# Side-chain changes in a minibinder against a Roadblock/LC7 protein

The target was a Roadblock/LC7 domain-containing protein from Archaea.

Target sequence: MEEFVVSDLAKMVNVKNAAMLDDNGFIIAAQPDDKKTKNMLAKLAEIHYISNEFQQTSIITETLILIVNRLTGGNTLIVGCDSNSNLGLVRQEIDSAVSRLDSYLQSKQR

Starting binder sequence: NKKPKVSKILLGLEKKDGKIGLVAYAFDKNGKPDMSIALSNKSGKETKKVRKAAVKMLKKAVKIFNELQ

Co-folded model of the target and the binder:
Amino acid sequence: MEEFVVSDLAKMVNVKNAAMLDDNGFIIAAQPDDKKTKNMLAKLAEIHYISNEFQQTSIITETLILIVNRLTGGNTLIVGCDSNSNLGLVRQEIDSAVSRLDSYLQSKQR
Amino acid sequence: NKKPKVSKILLGLEKKDGKIGLVAYAFDKNGKPDMSIALSNKSGKETKKVRKAAVKMLKKAVKIFNELQ
């Protein structure tokens, strides 16, 4: 499930990369799955780990839009998009994927 | 290399699709916006803890993006 969701998100227009991390911060799925991309996304996920107060963090810069979501069980979904992306549309698709992942992860934790 | 430092952080509330989120903007010494971060929590309630966390996260984001350049 995790690998399919990450791959599907990475195929979206304007999505450059996506990854899922477990509750220890280890990457369990990534697209592209190369070492450089995985190291970059894991580093960026540190921003989200500073606080438990937020379910979603969106970081907007001149070069990148980063959307990070906390999932059930402590997993994290991180998506990198082109800076010129339609944030509302991309966020909508990510929110849908998060909902499916949360349902899956809740059933798995039983 | 000398990087712009965050000299001002502005916190605001925004309503999107019926949800209340927190937005933080980082500005340099010249008042130029450098980065923004949008944060969505379950309660939508803005507290001292939430404000402190947002500032800390924004500062970390600026640092990491500078390191990645």
């Amino acid at each position: 499930m995790e690998e399919f969701v990450v791959s599907d998100l990475a195929k979206m227009v304007n999505v450059k990369n996506a990854a899922m991390l477990d509750d220890n911060g280890f990457i369990i799925a990534a697209q592209p799955d190369d070492k450089k991309t995985k190291n970059m996304l894991a580093k960026l996920a540190e921003i989200h780990y500073i606080s438990n107060e937020f379910q979603q963090t969106s970081i907007i810069t001149e070069t990148l839009i980063l959307i990070v979501n906390r999932l059930t069980g402590g997993n994290t979904l991180i998506v990198g998009c082109d800076s010129n992306s339609n944030l509302g549309l991309v966020r909508q698709e990510i929110d849908s994927a998060v909902s499916r992942l949360d349902s899956y992860l809740q059933s798995k934790q039983r | 290399n000398k990087k712009p430092k965050v000299s001002k952080i502005l916190l605001g509330l925004e309503k999107k699709d019926g949800k209340i989120g927190l937005v933080a903007y980082a500005f340099d010494k010249n008042g130029k916006p450098d980065m923004s971060i949008a944060l969505s929590n379950k309660s939508g309630k803005e507290t001292k803890k939430v404000r402190k966390a947002a500032v800390k996260m924004l500062k970390k984001a600026v640092k990491i993006f500078n390191e990645l350049q």

Every verdict on binding, like every structure, came from prediction rather than measurement.

Trial 1. G21Y was predicted to bind better than the starting design, which served as the first reference. Gly21, in the binder's second strand, had made no lasting contact with the target, whereas tyrosine lay against target Arg91. An aromatic ring offers a broad surface to an arginine side chain, which probably accounted for the gain. The variant became the reference.

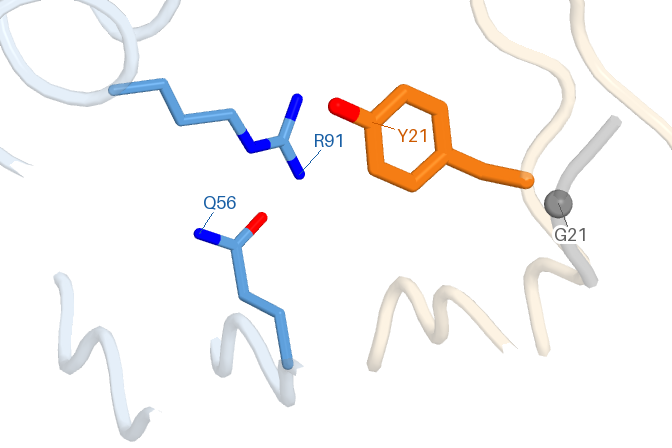
G21Y beside target Gln56 and Arg91, with the old side chain in gray, the new one in orange and target residues in blue. These views use one predicted model apiece and draw its polar contacts as dashes; the description keeps to bonds found in a majority of the models.

Trial 2. K60R/A61E left a weaker predicted binder, and the reference stood. In the binder's helix, Arg60 preserved the lysine's salt bridge to target Glu46 but not its contacts with target Ile47 and Ile50. Ala61 had touched target Ile47; glutamate also reached Leu44 and Ile59, while binder Ile64 and Leu68 each lost some packing. Placing a carboxylate among hydrophobic residues was a plausible cost, although neither change was tested alone.

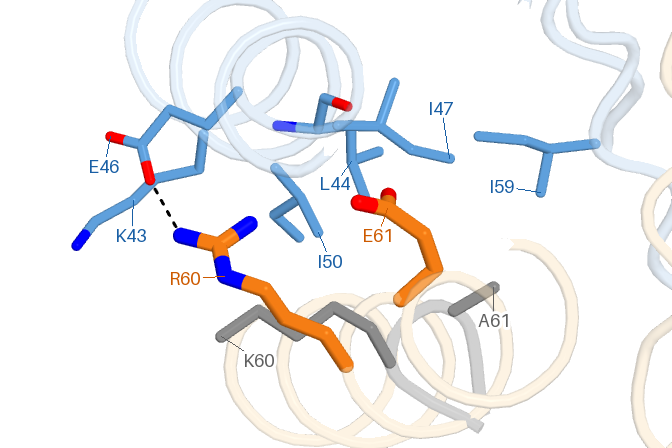
K60R/A61E with target Leu44, Glu46, Ile47, Ile50 and Ile59.

Trial 3. In silico, A38S did not alter affinity for the target. Like alanine, serine at this position in the binder's third strand formed a main-chain hydrogen bond with target Ser58, and it added a hydrogen bond to target Arg91. Such a bond may do little more than replace one to water. Ala38 was retained.

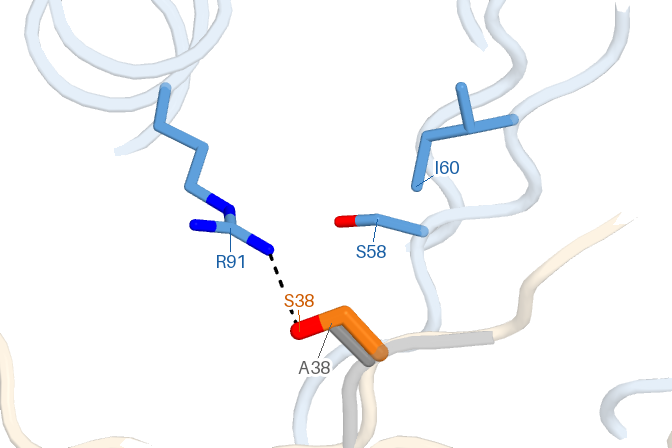
A38S with target Ser58, Ile60 and Arg91.

Trial 4. Computed affinity for the target improved after K16D. Lys16, in the binder's first strand, had held a positive charge close to target Arg91, and aspartate formed a salt bridge with that same residue. Turning repulsion into attraction apparently outweighed the loss of a contact between binder Val50 and target Glu53. The change was carried forward.

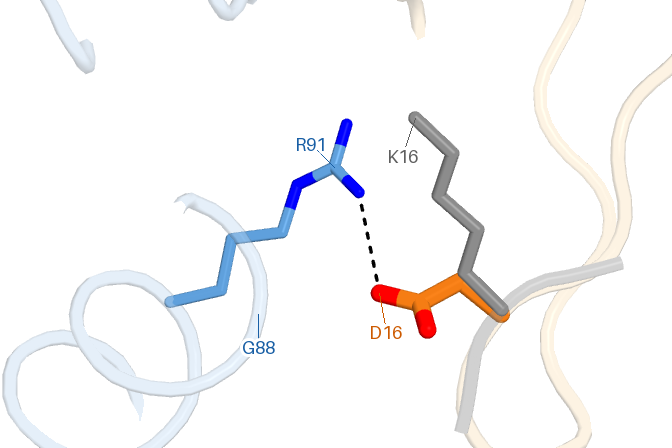
K16D with target Gly88 and Arg91.

Trial 5. Predicted affinity for the S36M/A38D variant went down, and it was set aside. Both third-strand positions kept their main-chain bonds, to target Ile60 and Ser58 respectively, and Met36 also rested against Ile60. Binder Ile37 lost contact with target Thr57, while binder Leu22 and Lys42 gained contacts along the target's Asn52 to Phe54 loop. Aspartate is poorly suited to strands and may have disturbed the pairing, but its effect was not separated from that of methionine.

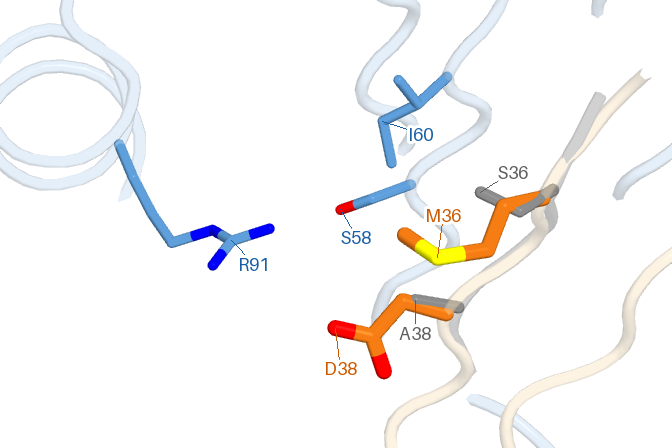
S36M/A38D with target Ser58, Ile60 and Arg91.

Trial 6. S36E was predicted to be equivalent to the reference and was not adopted. Glutamate maintained the main-chain bond to target Ile60 and added packing against it, and binder Val50 again touched target Glu53. The backbone, which the change preserved, seemed to matter more here than the extra side-chain surface.

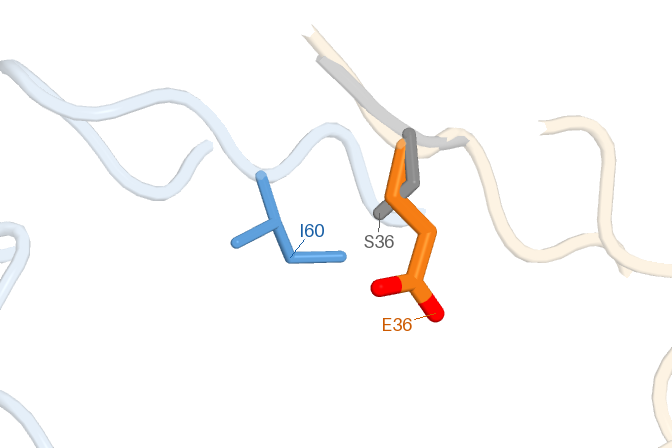
S36E with target Ile60.

Trial 7. V50S made the design a stronger binder in the model and gave a new reference. Serine, like the valine before it in the binder's helix, touched target Phe54, and the salt bridge between binder Lys49 and target Glu53 disappeared. These contacts did not explain the gain, though a smaller, polar residue may have fitted more easily beside the target's loop.

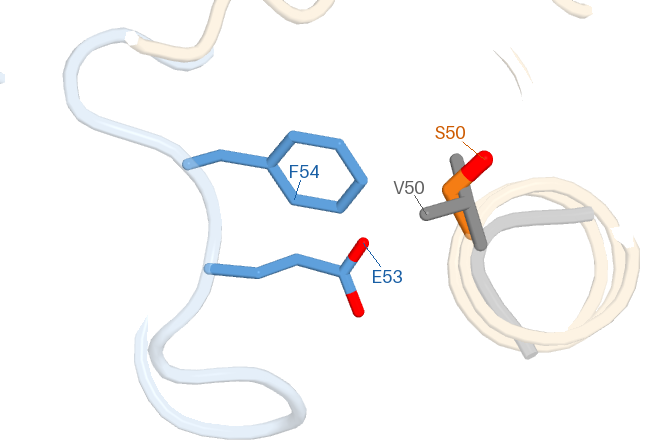
V50S with target Glu53 and Phe54.

Trial 8. In silico, P4Y/S36D raised affinity by a large margin, and both changes entered the reference. Pro4, in a binder loop, had lacked a stable partner, whereas tyrosine reached target Thr61. Asp36 kept the main-chain bond to target Ile60 and also leaned against that residue. A salt bridge from binder Lys32 to target Glu62 was lost. The tyrosine may have usefully extended the interface, but the gain could be assigned only to the pair.

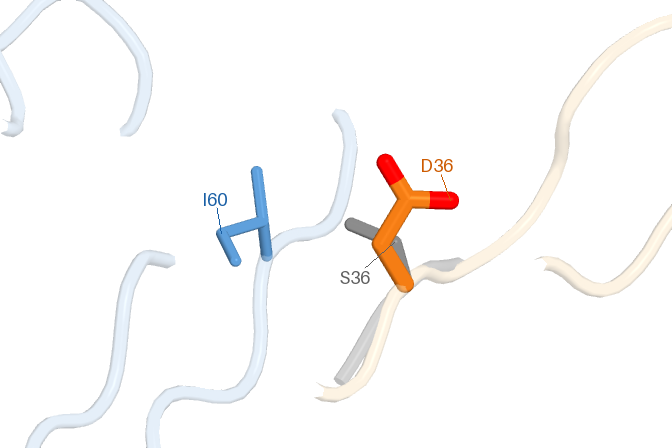
S36D with target Ile60.

Trial 9. Predicted affinity for the target was essentially unchanged after D36H. Histidine reproduced both the main-chain bond and the packing that aspartate had made with target Ile60, and binder Ala61 gained a contact with target Ile59. A negative charge at binder position 36 thus appeared dispensable. Asp36 remained in the reference.

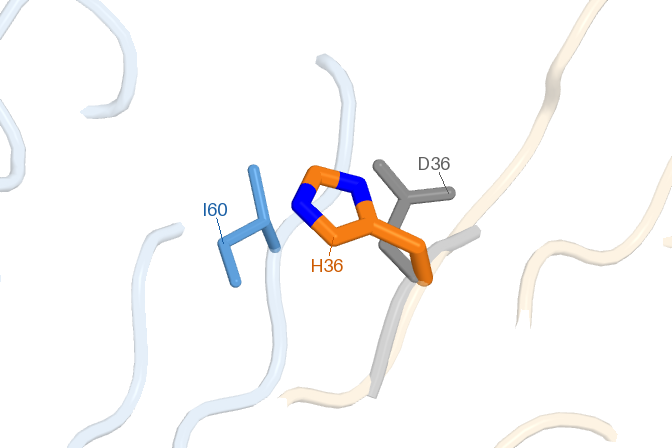
D36H with target Ile60.

Trial 10. Predicted affinity for the M35I variant stayed about the same, so Met35 was kept. In the binder's third strand, methionine had spanned target Ile59 and Thr61, while the shorter, branched isoleucine reached only Thr61. Binder Tyr4 also lost its contact with target Thr61, which suggested that this contact alone did not explain the large gain in trial 8.

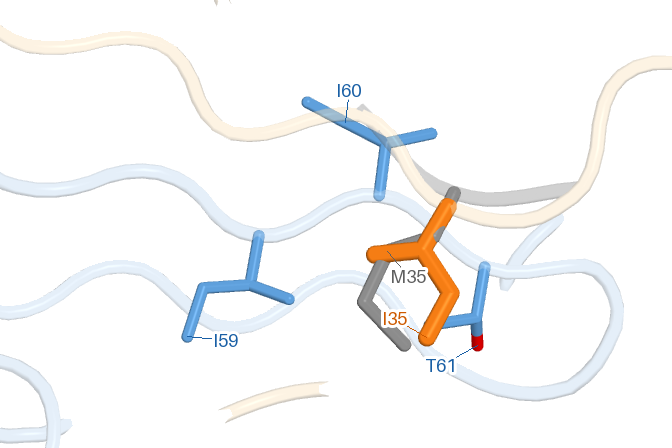
M35I with target Ile59, Ile60 and Thr61.

Trial 11. S50V was predicted to bind worse than the reference. Serine had touched only target Phe54; valine touched target Glu53 as well, and the salt bridge from binder Lys49 to Glu53 returned. The result agreed with trial 7 and showed that added contacts need not improve a design. Ser50 stayed.

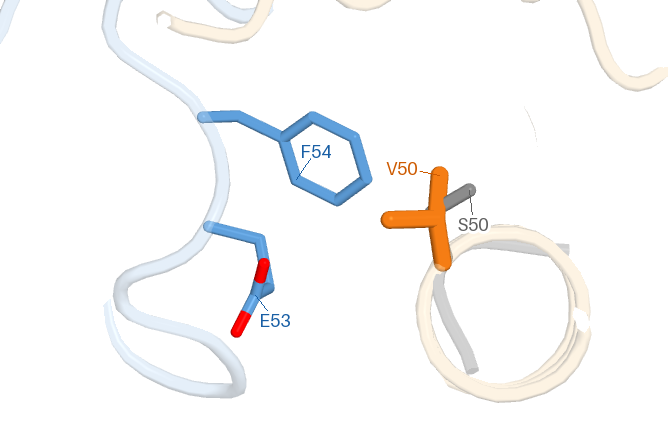
S50V with target Glu53 and Phe54.

Trial 12. A53Y left an equally good binder by prediction and was not carried forward. Ala53, in the binder's helix, had sat against target Phe54, whereas tyrosine met target Ile50 and Ser51 instead. Binder Lys49 ceased to touch target Glu53. The larger ring seemed to exchange one patch of surface for another of similar value.

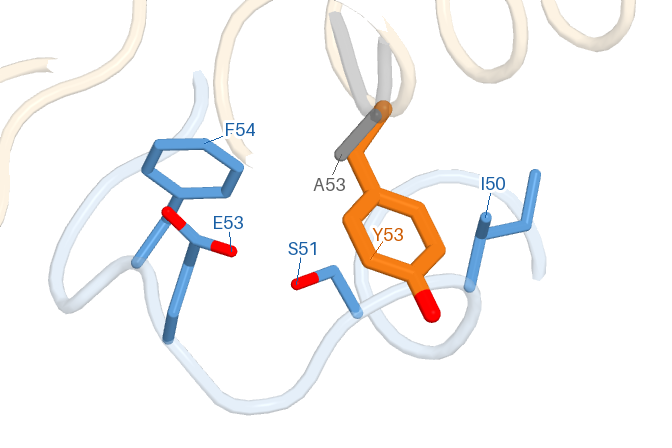
A53Y with target Ile50, Ser51, Glu53 and Phe54.

Trial 13. In silico, D16Q/K19Y lowered affinity for the target. At binder position 16, the salt bridge to target Arg91 gave way to a hydrogen bond. Lys19, in the binder's second strand, had been paired with target Asp95, but tyrosine found no consistent partner. Binder Lys42 also parted from target Gln55. Loss of charge complementarity was the likely cause, with each change's share unknown. The reference stood.

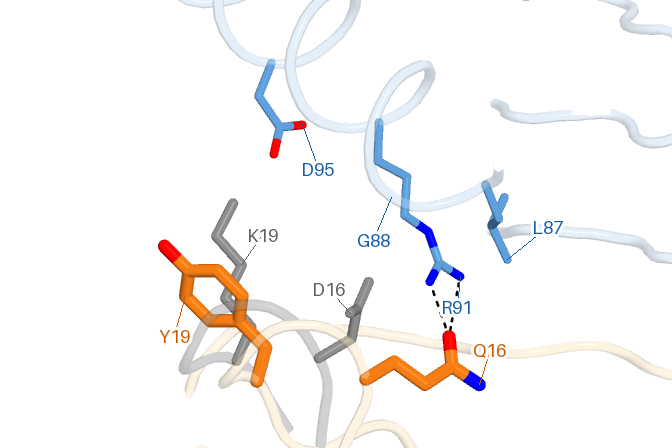
D16Q/K19Y with target Leu87, Gly88, Arg91 and Asp95.

Trial 14. Modelled affinity was reduced after Y21Q/M35W, and neither change was kept. Binder Gln21 only grazed target Arg91, where tyrosine had packed, and Trp35 met target Ile60 in place of methionine's partners, Ile59 and Thr61. The main-chain bond to target Ile60 passed from binder Asp36 to Ala38, suggesting that the strand had slipped. Binder Tyr4 and Lys19 lost their partners, while binder Leu22 and Ile37 gained contacts. Either the missing ring or the bulky tryptophan could have been responsible.

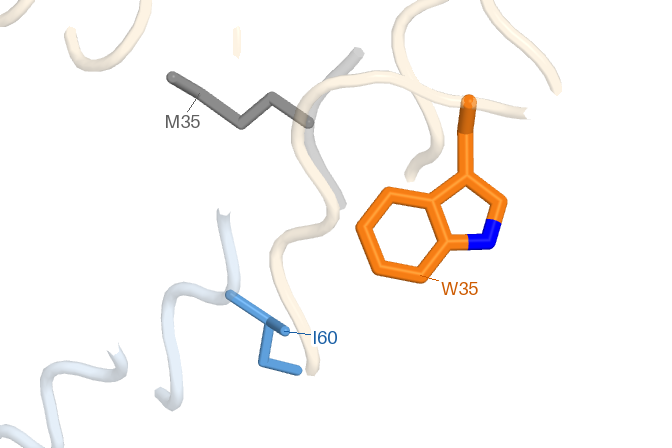
M35W with target Ile60, the old binder superimposed on the new pose.

Trial 15. Predicted affinity for the L39K variant fell steeply. Leu39, in the binder's third strand, had nestled against target Phe54 and Thr57, but lysine made no persistent contact. Binder Ser40 lost its main-chain bond to target Gln55, and binder Asn41 and Lys42 lost their packing. A charge at this hydrophobic site probably loosened the end of the strand, and a restored salt bridge from binder Lys49 to target Glu53 did not compensate. Leu39 was retained.

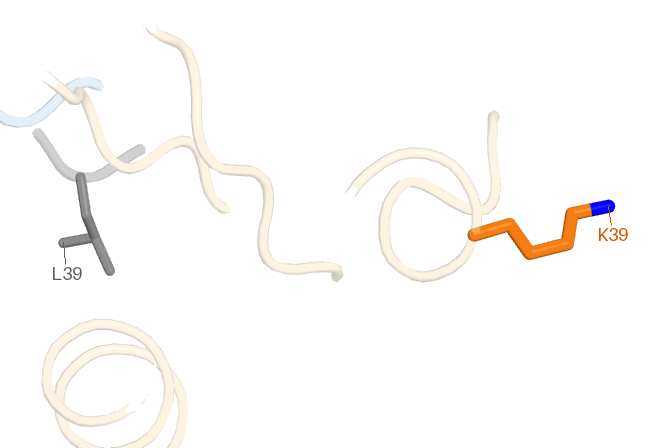
L39K, with the old binder superimposed on the new pose and no target residue near enough to be drawn.

Trial 16. I64E was computed to be about equivalent to the reference and was not adopted. In the binder's helix, isoleucine had contacted target Lys43, Leu44 and Ile47. Glutamate gave up Leu44 and formed a salt bridge with Lys43, but lay near the like charge of target Glu46, whose bridge to binder Lys60 was lost. With new contacts from binder Tyr4 and Ala61, gains and losses apparently cancelled.

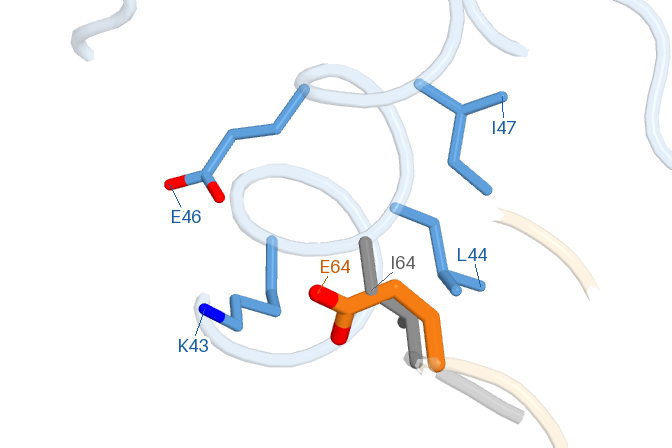
I64E with target Lys43, Leu44, Glu46 and Ile47.

Trial 17. E46F yielded a stronger predicted binder, which became the reference. The binder's own Glu46, in a loop, had not engaged the target steadily, whereas phenylalanine settled against target Phe54. Binder Ser50 gained a hydrogen bond to target Glu53, while binder Asn41 and Lys49 lost their packing with that target loop. Covering one aromatic ring with another was a likely source of the improvement.

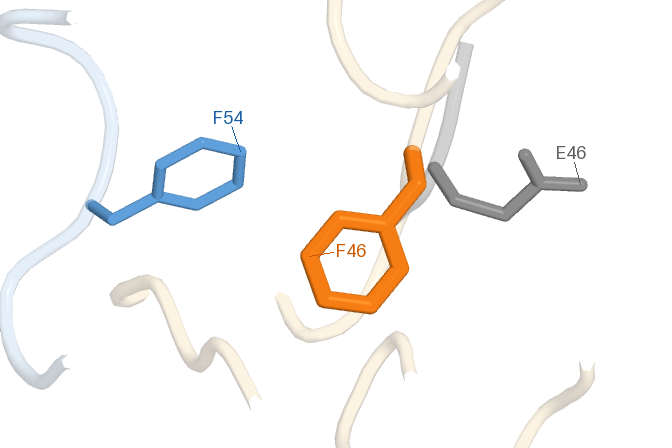
E46F with target Phe54.

Trial 18. In silico, F65Y made no appreciable difference to affinity. Phe65, in the binder's helix, had lain among target Leu44, Ile59, Thr61 and Leu64. Tyrosine kept only Thr61 of these and hydrogen-bonded to target Thr63. Binder Tyr4 gained a bond to the backbone of target Glu62, while binder Met57 and Lys60 lost some packing. Polar contacts seemed to make up for the lost hydrophobic ones, and Phe65 stayed.

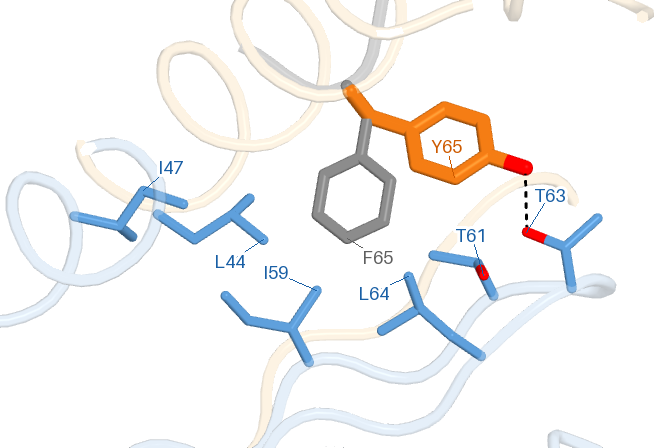
F65Y with target Leu44, Ile59, Thr61, Thr63 and Leu64.

The best design overall was that of trial 17. It carried P4Y/K16D/G21Y/S36D/E46F/V50S and was predicted to bind far better than the start, with a confidently modelled interface.

Final binder sequence: NKKYKVSKILLGLEKDDGKIYLVAYAFDKNGKPDMDIALSNKSGKFTKKSRKAAVKMLKKAVKIFNELQ

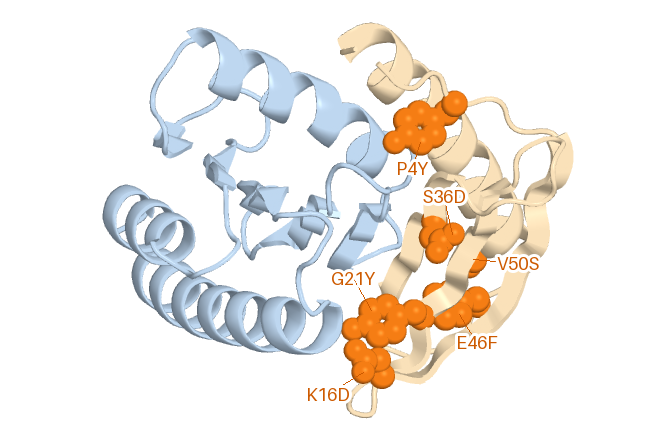
The final complex, with the target in pale blue, the binder in pale orange and the side chains that differ from the start as orange spheres.

The predictions favored a binder whose third strand paired, through the backbone at positions 36, 38 and 40, with the target strand running from Gln55 to Ile60. Binder position 36 accepted several polar side chains, and position 38 either alanine or serine. Position 39 appeared to need a hydrophobic residue such as leucine against target Phe54 and Thr57. Around that same phenylalanine, the predictions preferred an aromatic ring at binder position 46 and serine over valine at position 50.

Near target Arg91 and Asp95, the favored binder had an acid at position 16, an aromatic ring at 21 and, on less direct evidence, a base at 19. Binder Tyr4 and Asp36 were favored as a pair. Along the binder's helix, Met57, Ala61, Ile64, Phe65 and Leu68 covered the hydrophobic surface around target Leu44 and Ile47, with polar groups tolerated at binder positions 64 and 65, where they found partners.

The predictions argued most strongly against lysine at binder position 39, and also against a positive charge facing target Arg91. Acids at binder positions 38 and 61 and tryptophan at 35 were suspect, although each was seen only alongside another change.